# Mutating an antibody Fv against UPF0235 protein Sthe_1691

Target, the bacterial UPF0235 protein Sthe_1691: MIDELTLRQTADGTQVTVRVTPRASRTQVDGVADGALRVRLAAPPVEGAANRALTEFLANLLRLPKRDVELVAGARGRQKTVLLRGLTPADVSERLTAALER

Starting Fv, with heavy (HC) and light (LC) chains each numbered sequentially: VH: EVQLVESGGGLVKPGGSLRLSCAASGFTFSSYRMHWVRQTPEKRLEWVATILGTGDDTYFPDSVKGRFTISRDNAKNSLYLQMNSLRAEDTAVYYCARFDFFKIEGSGPRMHVWGQGTTVTVSS VL: DIVMTQTPLSLSVTPGQPASISCKSSQRLLNLLGYRALNWYLQKPGQSPQLLIYHASKRASGVPDRFSGSGSGTDFTLKISRVEAEDVGVYYCMQHKTRIKTFGGGTKVEIK

The predicted pose of the binder on its target:
């Protein structure tokens, strides 16, 4: 489902795959590709800075505490797996829809 | 089985008020935004309200903004539409609805669920 | 608001013949996730509306393959390859690109 975002339930919450483009002029959602959420980051392509910028952006976007947004894979790459603690996939879908309709 | 059952419709005079209810079952109600959609006697469908899962955010078209209020009680799995300053053009069958505009892989089928409707007639 | 213009207002179709319904939007319906925010619903006599087509072209669960949706930009079409008696009712397009949802005016399909 190349044009649809894929969310995956786990024991701790919901995982989402994110594909990151660093060095953007502003941080924003930029679509979906291959089930992954595309995000442009206004951050340098330095592992810690980009990872922190991404998790903070997603926390604000989805109205979650920063501690509930955890990078669980892909720390060094542009394709990352993010855990959204305590939310079902339905919860995440609704919050993302609301954010994208603003 | 997902079900939505509306109630509270009736006959009311112009300028009057009416409160509609919708009982939801078969899903985690608090996780889903809910909608009210009305169908006029001419069979036109008009969206009239949305409320997000927590109840904090609501949206209305200009035709009812300021006159209608949408609310929910997540503990009771209930959705409400408070209609004030009613006009003849508000005469319609009112449906509560759940629309899955986003759907995740593996979360089950996409669901667009409408209740059976409750009739509101605004007439002198 | 995005205006949805639906034609024709009614169709009278011989069983087994094709039917085609047009829906035109006042704005493009492609959203930030890359899908077309256009649904088709059928309301059979005495029933509530039911989803037929989502994302302009994808059939909802349980919808027969004689129903197909197409279109892009602002022009969308629902086709029924061979109309059957159970297909009678009123068909509506609806856009959900923004928080303000709007429906087409409806197309009544009858068997003659």

All structures and outcomes below were computed rather than measured, with each effect taken from a comparison of predicted interfaces.

## HC Gly53Ser

The predicted binding outcome for HC Gly53Ser, compared with the starting Fv, was a large gain. The glycine, in CDR-H2, had no consistent contact with the target, and the serine only grazed target Glu94, so contacts alone did not explain the effect. Glycine is unusually flexible, and adding a small side chain may have steadied the loop. This candidate became the parent.

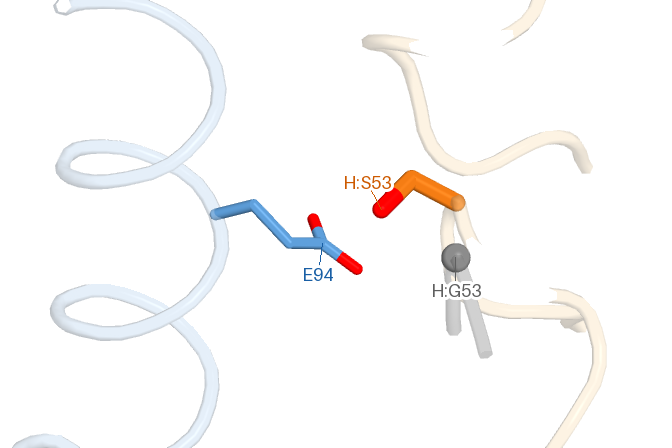
HC Gly53Ser and target Glu94, with the old side chain in gray, the new one in orange and the target in blue. Each close-up shows one of several predicted models, with close polar atoms joined by dashes; some don't hold up in repeat predictions, and the text doesn't count them.

## HC Lys103Arg

When HC Lys103Arg was introduced, the modelled complex was about as tight as the parent's. At this CDR-H3 position, both side chains only brushed target Glu4 and Leu5. Exchanging one long, positive residue for another apparently changed little, and the parent was kept.

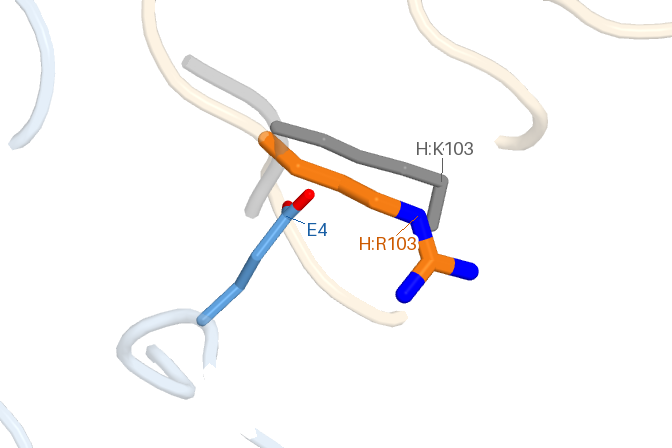
HC Lys103Arg beside target Glu4.

## HC Leu52Tyr

The predicted interaction of the HC Leu52Tyr candidate lost strength against the parent. The CDR-H2 leucine had rested on target Glu94, whereas tyrosine lay against target Ala98 and hydrogen-bonded to target Glu101. The aromatic ring may have been too bulky for the original position, at a cost the new bond did not repay. Leucine stayed.

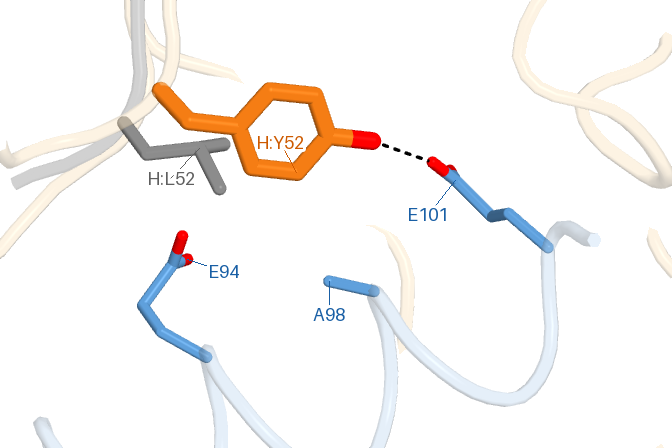
HC Leu52Tyr with target Glu94, Ala98 and Glu101.

## LC Leu33Thr

With LC Leu33Thr, the Fv was expected to bind less strongly than the parent. The CDR-L1 leucine had nestled against target Val32 and Leu100. Threonine still touched the latter, but met target Val32 through a backbone hydrogen bond instead. Hydrogen bonds also appeared from HC Ser53 to target Glu94 and from LC His55 to target Asp3, while HC Glu105 left target Thr6. A short, polar side chain probably covered this hydrophobic patch poorly, and the mutation was dropped.

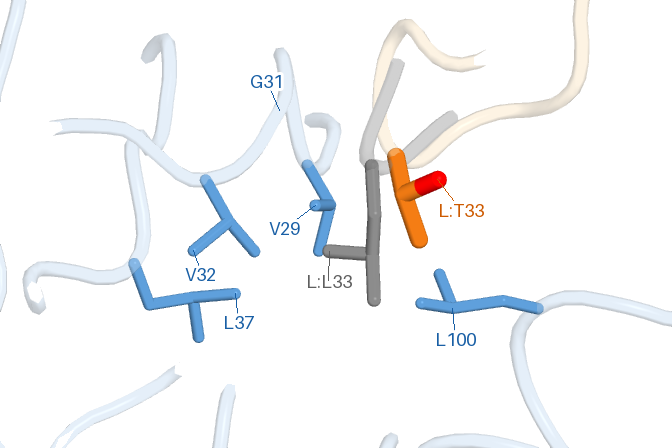
LC Leu33Thr among target Val29, Gly31, Val32, Leu37 and Leu100.

## HC Ser31Thr + LC Leu33Arg + LC Arg99Lys

The computed outcome for HC Ser31Thr + LC Leu33Arg + LC Arg99Lys was a large loss relative to the parent, which was retained. HC Ser31 had skimmed target Thr88, Ala90 and Asp91, and LC Arg99 had lightly touched target Glu101 and Arg102. The candidate could not be placed reliably, so its contacts were unknown. Putting a charge at LC position 33, against target Val32 and Leu100, was a plausible cause, but the three effects could not be separated.

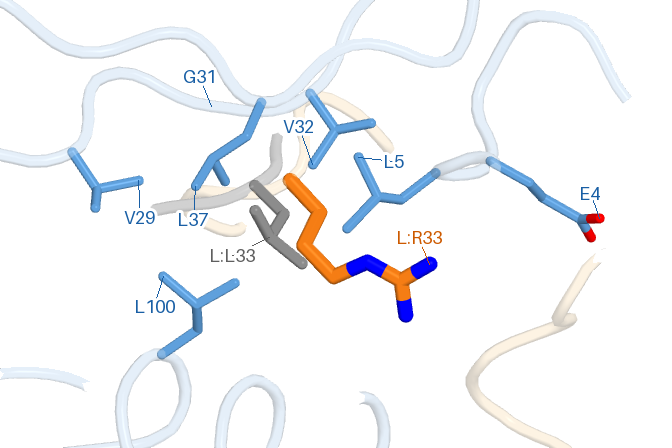
LC Leu33Arg with target residues including Val29, Val32, Leu37 and Leu100.

## HC Glu105Asn + LC Arg99Tyr

When HC Glu105Asn + LC Arg99Tyr was introduced, the predicted complex was weaker than the parent's. In CDR-H3, asparagine kept the backbone hydrogen bond with target Leu5, but traded contact with target Thr6 for packing against target Leu7 and a bond to its backbone. In CDR-L3, tyrosine leaned on target Glu101, and LC Tyr35 gained contact with target Asp3. These additions may not have made up for removing two charged side chains. Neither mutation was kept.

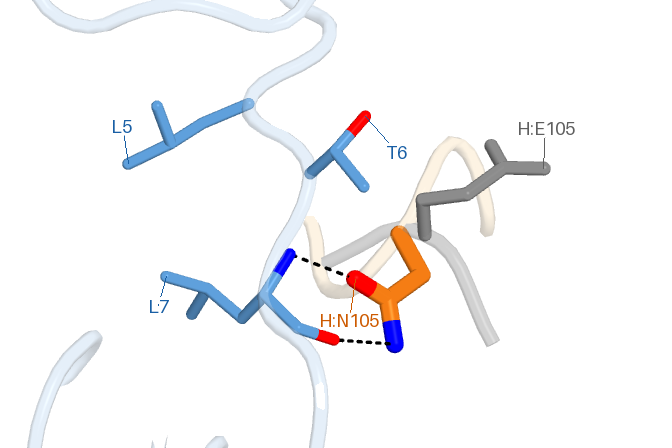
HC Glu105Asn along target Leu5, Thr6 and Leu7.

## HC Leu52Gly + LC Leu32Arg

The modelled interaction of the HC Leu52Gly + LC Leu32Arg candidate roughly kept the parent's strength. Glycine gave up most of the contact with target Glu94. In CDR-L1, arginine preserved leucine's backbone bond with target Gly31 and its contact with target Leu100, and added hydrogen bonds to the backbone of target Ala99 and Leu100. Both mutations may have been harmless, or a loss and a gain may have cancelled. The parent was unchanged.

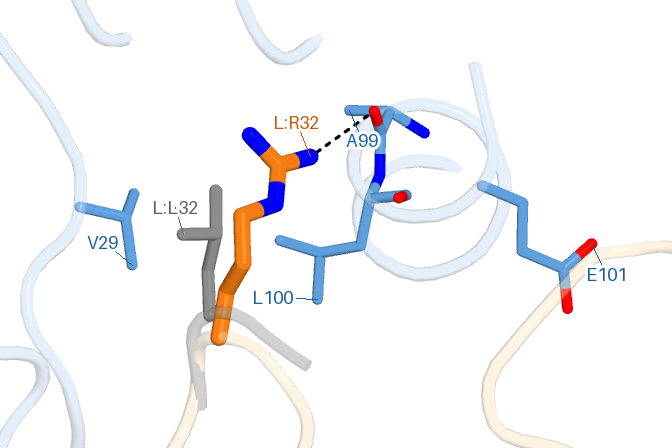
LC Leu32Arg with target Val29, Ala99, Leu100 and Glu101.

## LC Arg99Leu

Carrying LC Arg99Leu, the Fv was predicted to bind less strongly than the parent. Leucine settled against target Glu101, which arginine had only grazed, and HC Glu105 lost its contact with target Thr6. A positive charge can attract a glutamate without close contact, which may explain why arginine did better here and would also fit the earlier tyrosine candidate. Arginine was retained.

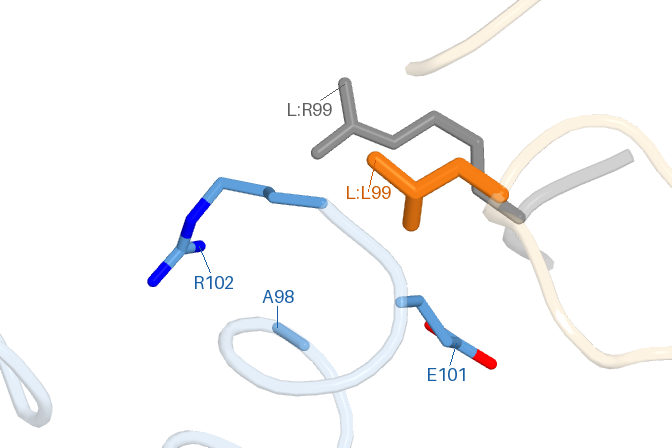
LC Arg99Leu near target Ala98, Glu101 and Arg102.

## HC Tyr32Phe + LC Leu32Asp + LC Arg99Glu

Against the parent, the predicted outcome for HC Tyr32Phe + LC Leu32Asp + LC Arg99Glu was a large loss. HC Tyr32 had lain against target Ala90 and LC Leu32 against target Leu100, but the candidate gave no trustworthy pose for comparison. One new carboxylate may have repelled target Glu101, and the other may have suited the hydrophobic patch poorly. No single mutation could be blamed, and all were discarded.

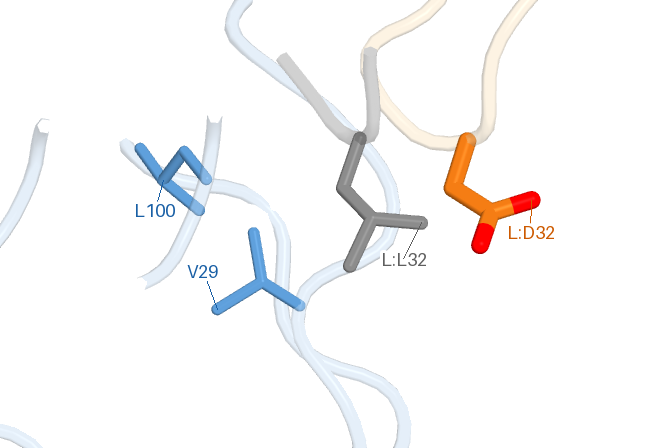
LC Leu32Asp with target Val29 and Leu100.

## LC Leu32His + LC Gly34Ala + LC Tyr54Trp

When LC Leu32His + LC Gly34Ala + LC Tyr54Trp was introduced, the computed complex was weaker than the parent's. Histidine bonded to the backbone of target Arg102, abandoning leucine's contacts with target Gly31 and Leu100. LC Ala34 and the framework residue LC Trp54 lost their predecessors' faint contacts with target Gly31 and Glu4, respectively. The Fv shifted, and LC Leu33 came off target Val32, suggesting that the combination had unseated CDR-L1. The parent stood.

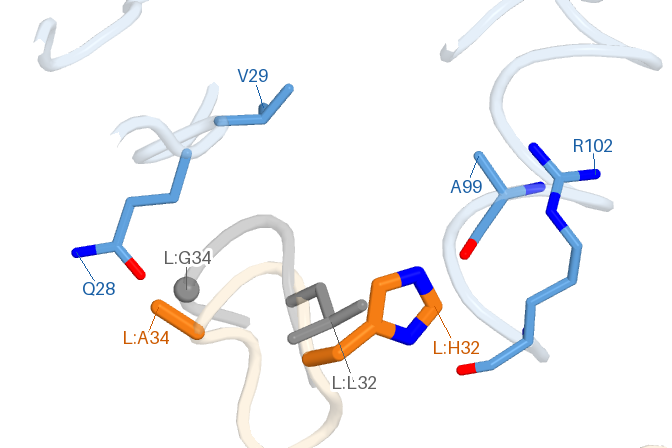
LC Leu32His + LC Gly34Ala, with the parent laid onto the new pose, near target Gln28, Val29, Ala99 and Arg102.

## HC Phe101His + LC Leu32Trp

The predicted interaction of the HC Phe101His + LC Leu32Trp candidate gained strength over the parent. In CDR-H3, histidine met target Thr97, where phenylalanine had made no lasting contact. Tryptophan lost the backbone bond with target Gly31, but spread across target Val29, Leu61, Ala99 and Leu100 and bonded to the backbone of target Ala99. HC Phe102 moved from target Thr97 to Leu100, and LC Leu33 left target Val32. Broader hydrophobic coverage may have helped, although neither mutation was tested alone. This candidate became the parent.

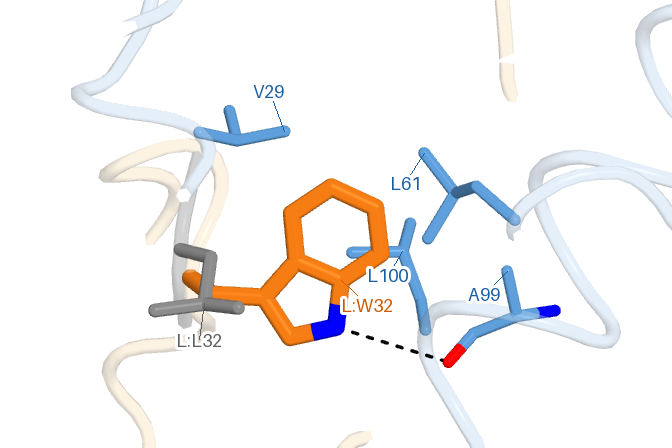
LC Leu32Trp with target Val29, Leu61, Ala99 and Leu100.

## HC Arg33Ala + LC Trp32Leu

With HC Arg33Ala + LC Trp32Leu, the Fv was expected to bind about as strongly as the parent. In CDR-H1, arginine had formed salt bridges with target Glu94 and Glu101 and lain along target Glu94 and Thr97, while alanine scarcely reached target Ala90 and Glu94. The restored LC Leu32 returned to target Gly31 and Leu100, giving up tryptophan's wider reach.

The pose also changed. HC Ser31 bonded to target Gln9 and Thr88 and HC Leu52 met target Asp91, while HC Tyr32, His101 and Phe102 lost contacts. The new arrangement may have offset the missing salt bridges, but the parent was kept.

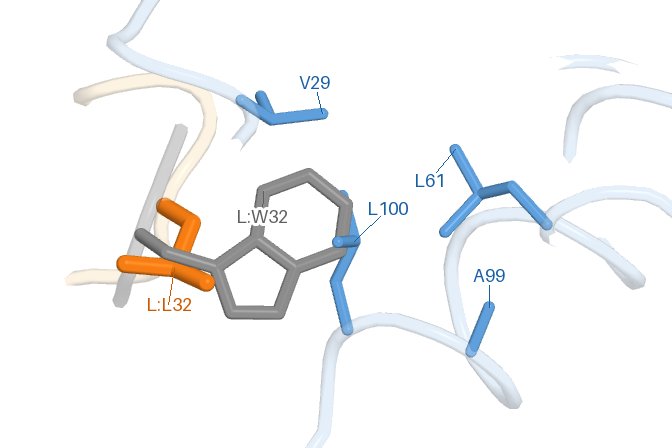
LC Trp32Leu with target Val29, Leu61, Ala99 and Leu100.

## HC Arg33Val + LC Trp32Leu + LC Tyr35Leu

The modelled binding outcome for HC Arg33Val + LC Trp32Leu + LC Tyr35Leu was a gain over the parent. Valine replaced arginine's salt bridges with packing against target Ala90 and Glu94, and LC Leu32 again engaged target Gly31 and Leu100. In CDR-L1, LC Tyr35 had bonded to the backbone of target Leu5 and touched target Val32, whereas leucine rested on target Glu4.

The Fv shifted again, with HC Ser31 bonding to target Thr88 and HC Leu52 reaching target Asp91 and Arg95, as HC Tyr32, His101 and Phe102 gave up contacts. Valine may have fitted the target helix more fully than alanine, but LC Tyr35Leu could equally have made the difference. All three mutations were carried into the new parent.

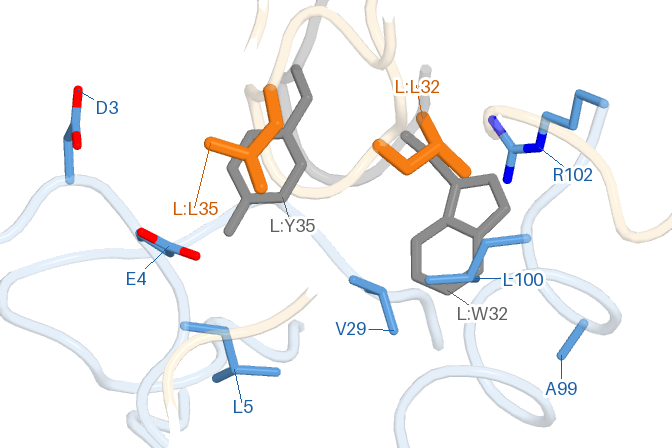
LC Trp32Leu + LC Tyr35Leu with target residues including Glu4, Leu5, Val29, Ala99 and Leu100.

## HC Ser53Ala + LC Leu32Arg + LC His55Tyr

When HC Ser53Ala + LC Leu32Arg + LC His55Tyr was introduced, the predicted complex was about as tight as the parent's. Alanine lost serine's side-chain hydrogen bond to target Asp91 but kept the backbone one, consistent with a small side chain mattering more than the hydroxyl. Arginine reproduced leucine's contacts with target Gly31 and Leu100. In CDR-L2, tyrosine kept histidine's contact with target Glu4 and added target Ile2, while HC Lys103 lost a backbone bond to target Glu4. The parent remained in place.

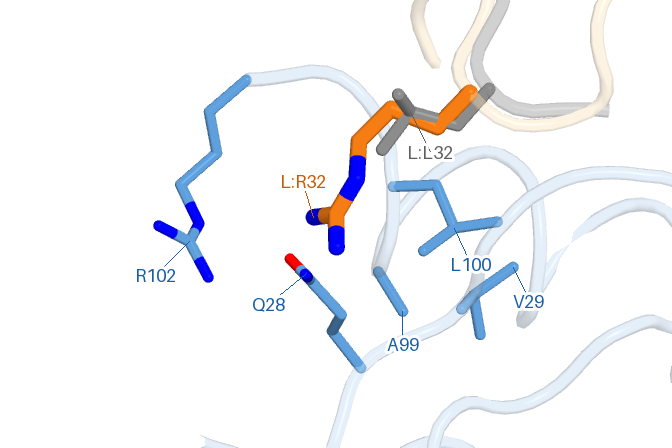
LC Leu32Arg among target Gln28, Val29, Ala99, Leu100 and Arg102.

## HC Ser30Ala + HC Thr54Ser

The computed interaction of the HC Ser30Ala + HC Thr54Ser candidate stayed close to the parent's in strength. HC Ser30 had only brushed target Thr88, and neither its replacement nor either residue at HC position 54 made consistent contact. Both sites appeared to be peripheral, and the mutations were not adopted.

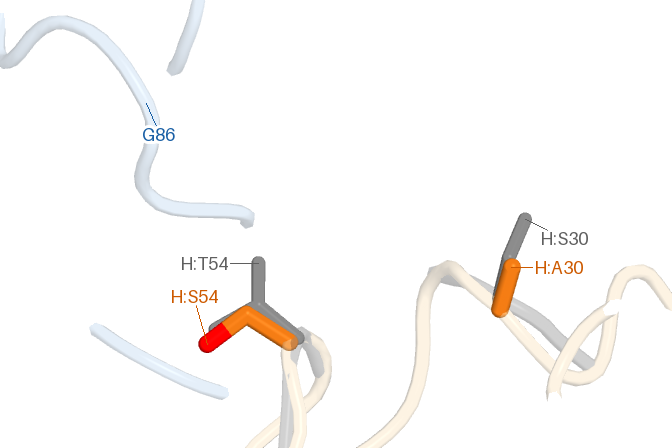
HC Ser30Ala + HC Thr54Ser with target Gly86.

## HC Arg33Val + HC Gly53Ser + HC Phe101His + LC Tyr35Leu

The best design overall differed from the start by these four mutations and was predicted to bind far more strongly, with a confidently modelled interface.

Its sequence: VH: EVQLVESGGGLVKPGGSLRLSCAASGFTFSSYVMHWVRQTPEKRLEWVATILSTGDDTYFPDSVKGRFTISRDNAKNSLYLQMNSLRAEDTAVYYCARFDHFKIEGSGPRMHVWGQGTTVTVSS VL: DIVMTQTPLSLSVTPGQPASISCKSSQRLLNLLGLRALNWYLQKPGQSPQLLIYHASKRASGVPDRFSGSGSGTDFTLKISRVEAEDVGVYYCMQHKTRIKTFGGGTKVEIK

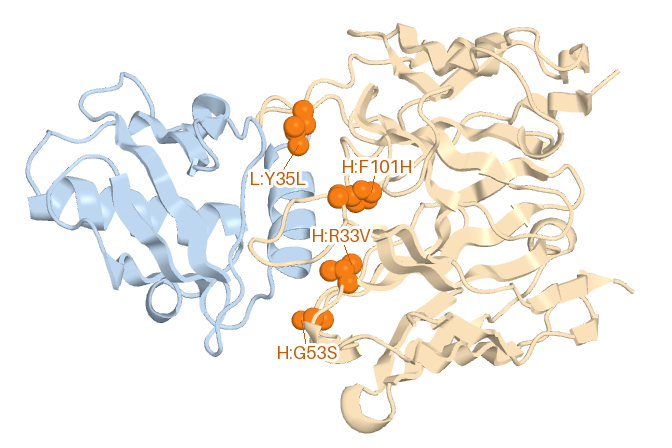
The whole final complex, with the target in pale blue, the Fv in pale orange and the side chains that differ from the start as orange spheres.

## What this target wants from a binder

Along the target's helix, the predictions favored compact side chains. HC Val33 sat on target Ala90 and Glu94, HC Leu52 on target Asp91, Glu94 and Arg95, and HC Ser53 bonded to target Asp91. Replacing glycine at HC position 53 was the only gain traced to a single mutation.

CDR-H3 combined hydrophobic packing with backbone pairing. HC Phe102 lay against target Leu5, Leu7 and Ser93, and HC Ile104 against target Pro89, while HC Lys103 and Glu105 paired with the backbone of target Leu7. In CDR-L1, the predictions favored a hydrophobic LC Leu33 over target Val32 and Leu100. LC position 32 was more permissive, with leucine, arginine and tryptophan all maintaining contact with target Leu100.

Complementary charges completed the modelled interface. HC Arg110 paired with target Glu4, LC Arg99 with target Glu101 and LC Lys101 with target Glu94, while HC Asp57 and Glu105 met target Arg95 and Arg8, respectively.

The predictions argued against a bulky ring at HC position 52, a short polar residue at LC position 33 and the loss of LC Arg99. Arginine at LC position 33 and aspartate or histidine at LC position 32 were also suspect, although they were tried only in combinations.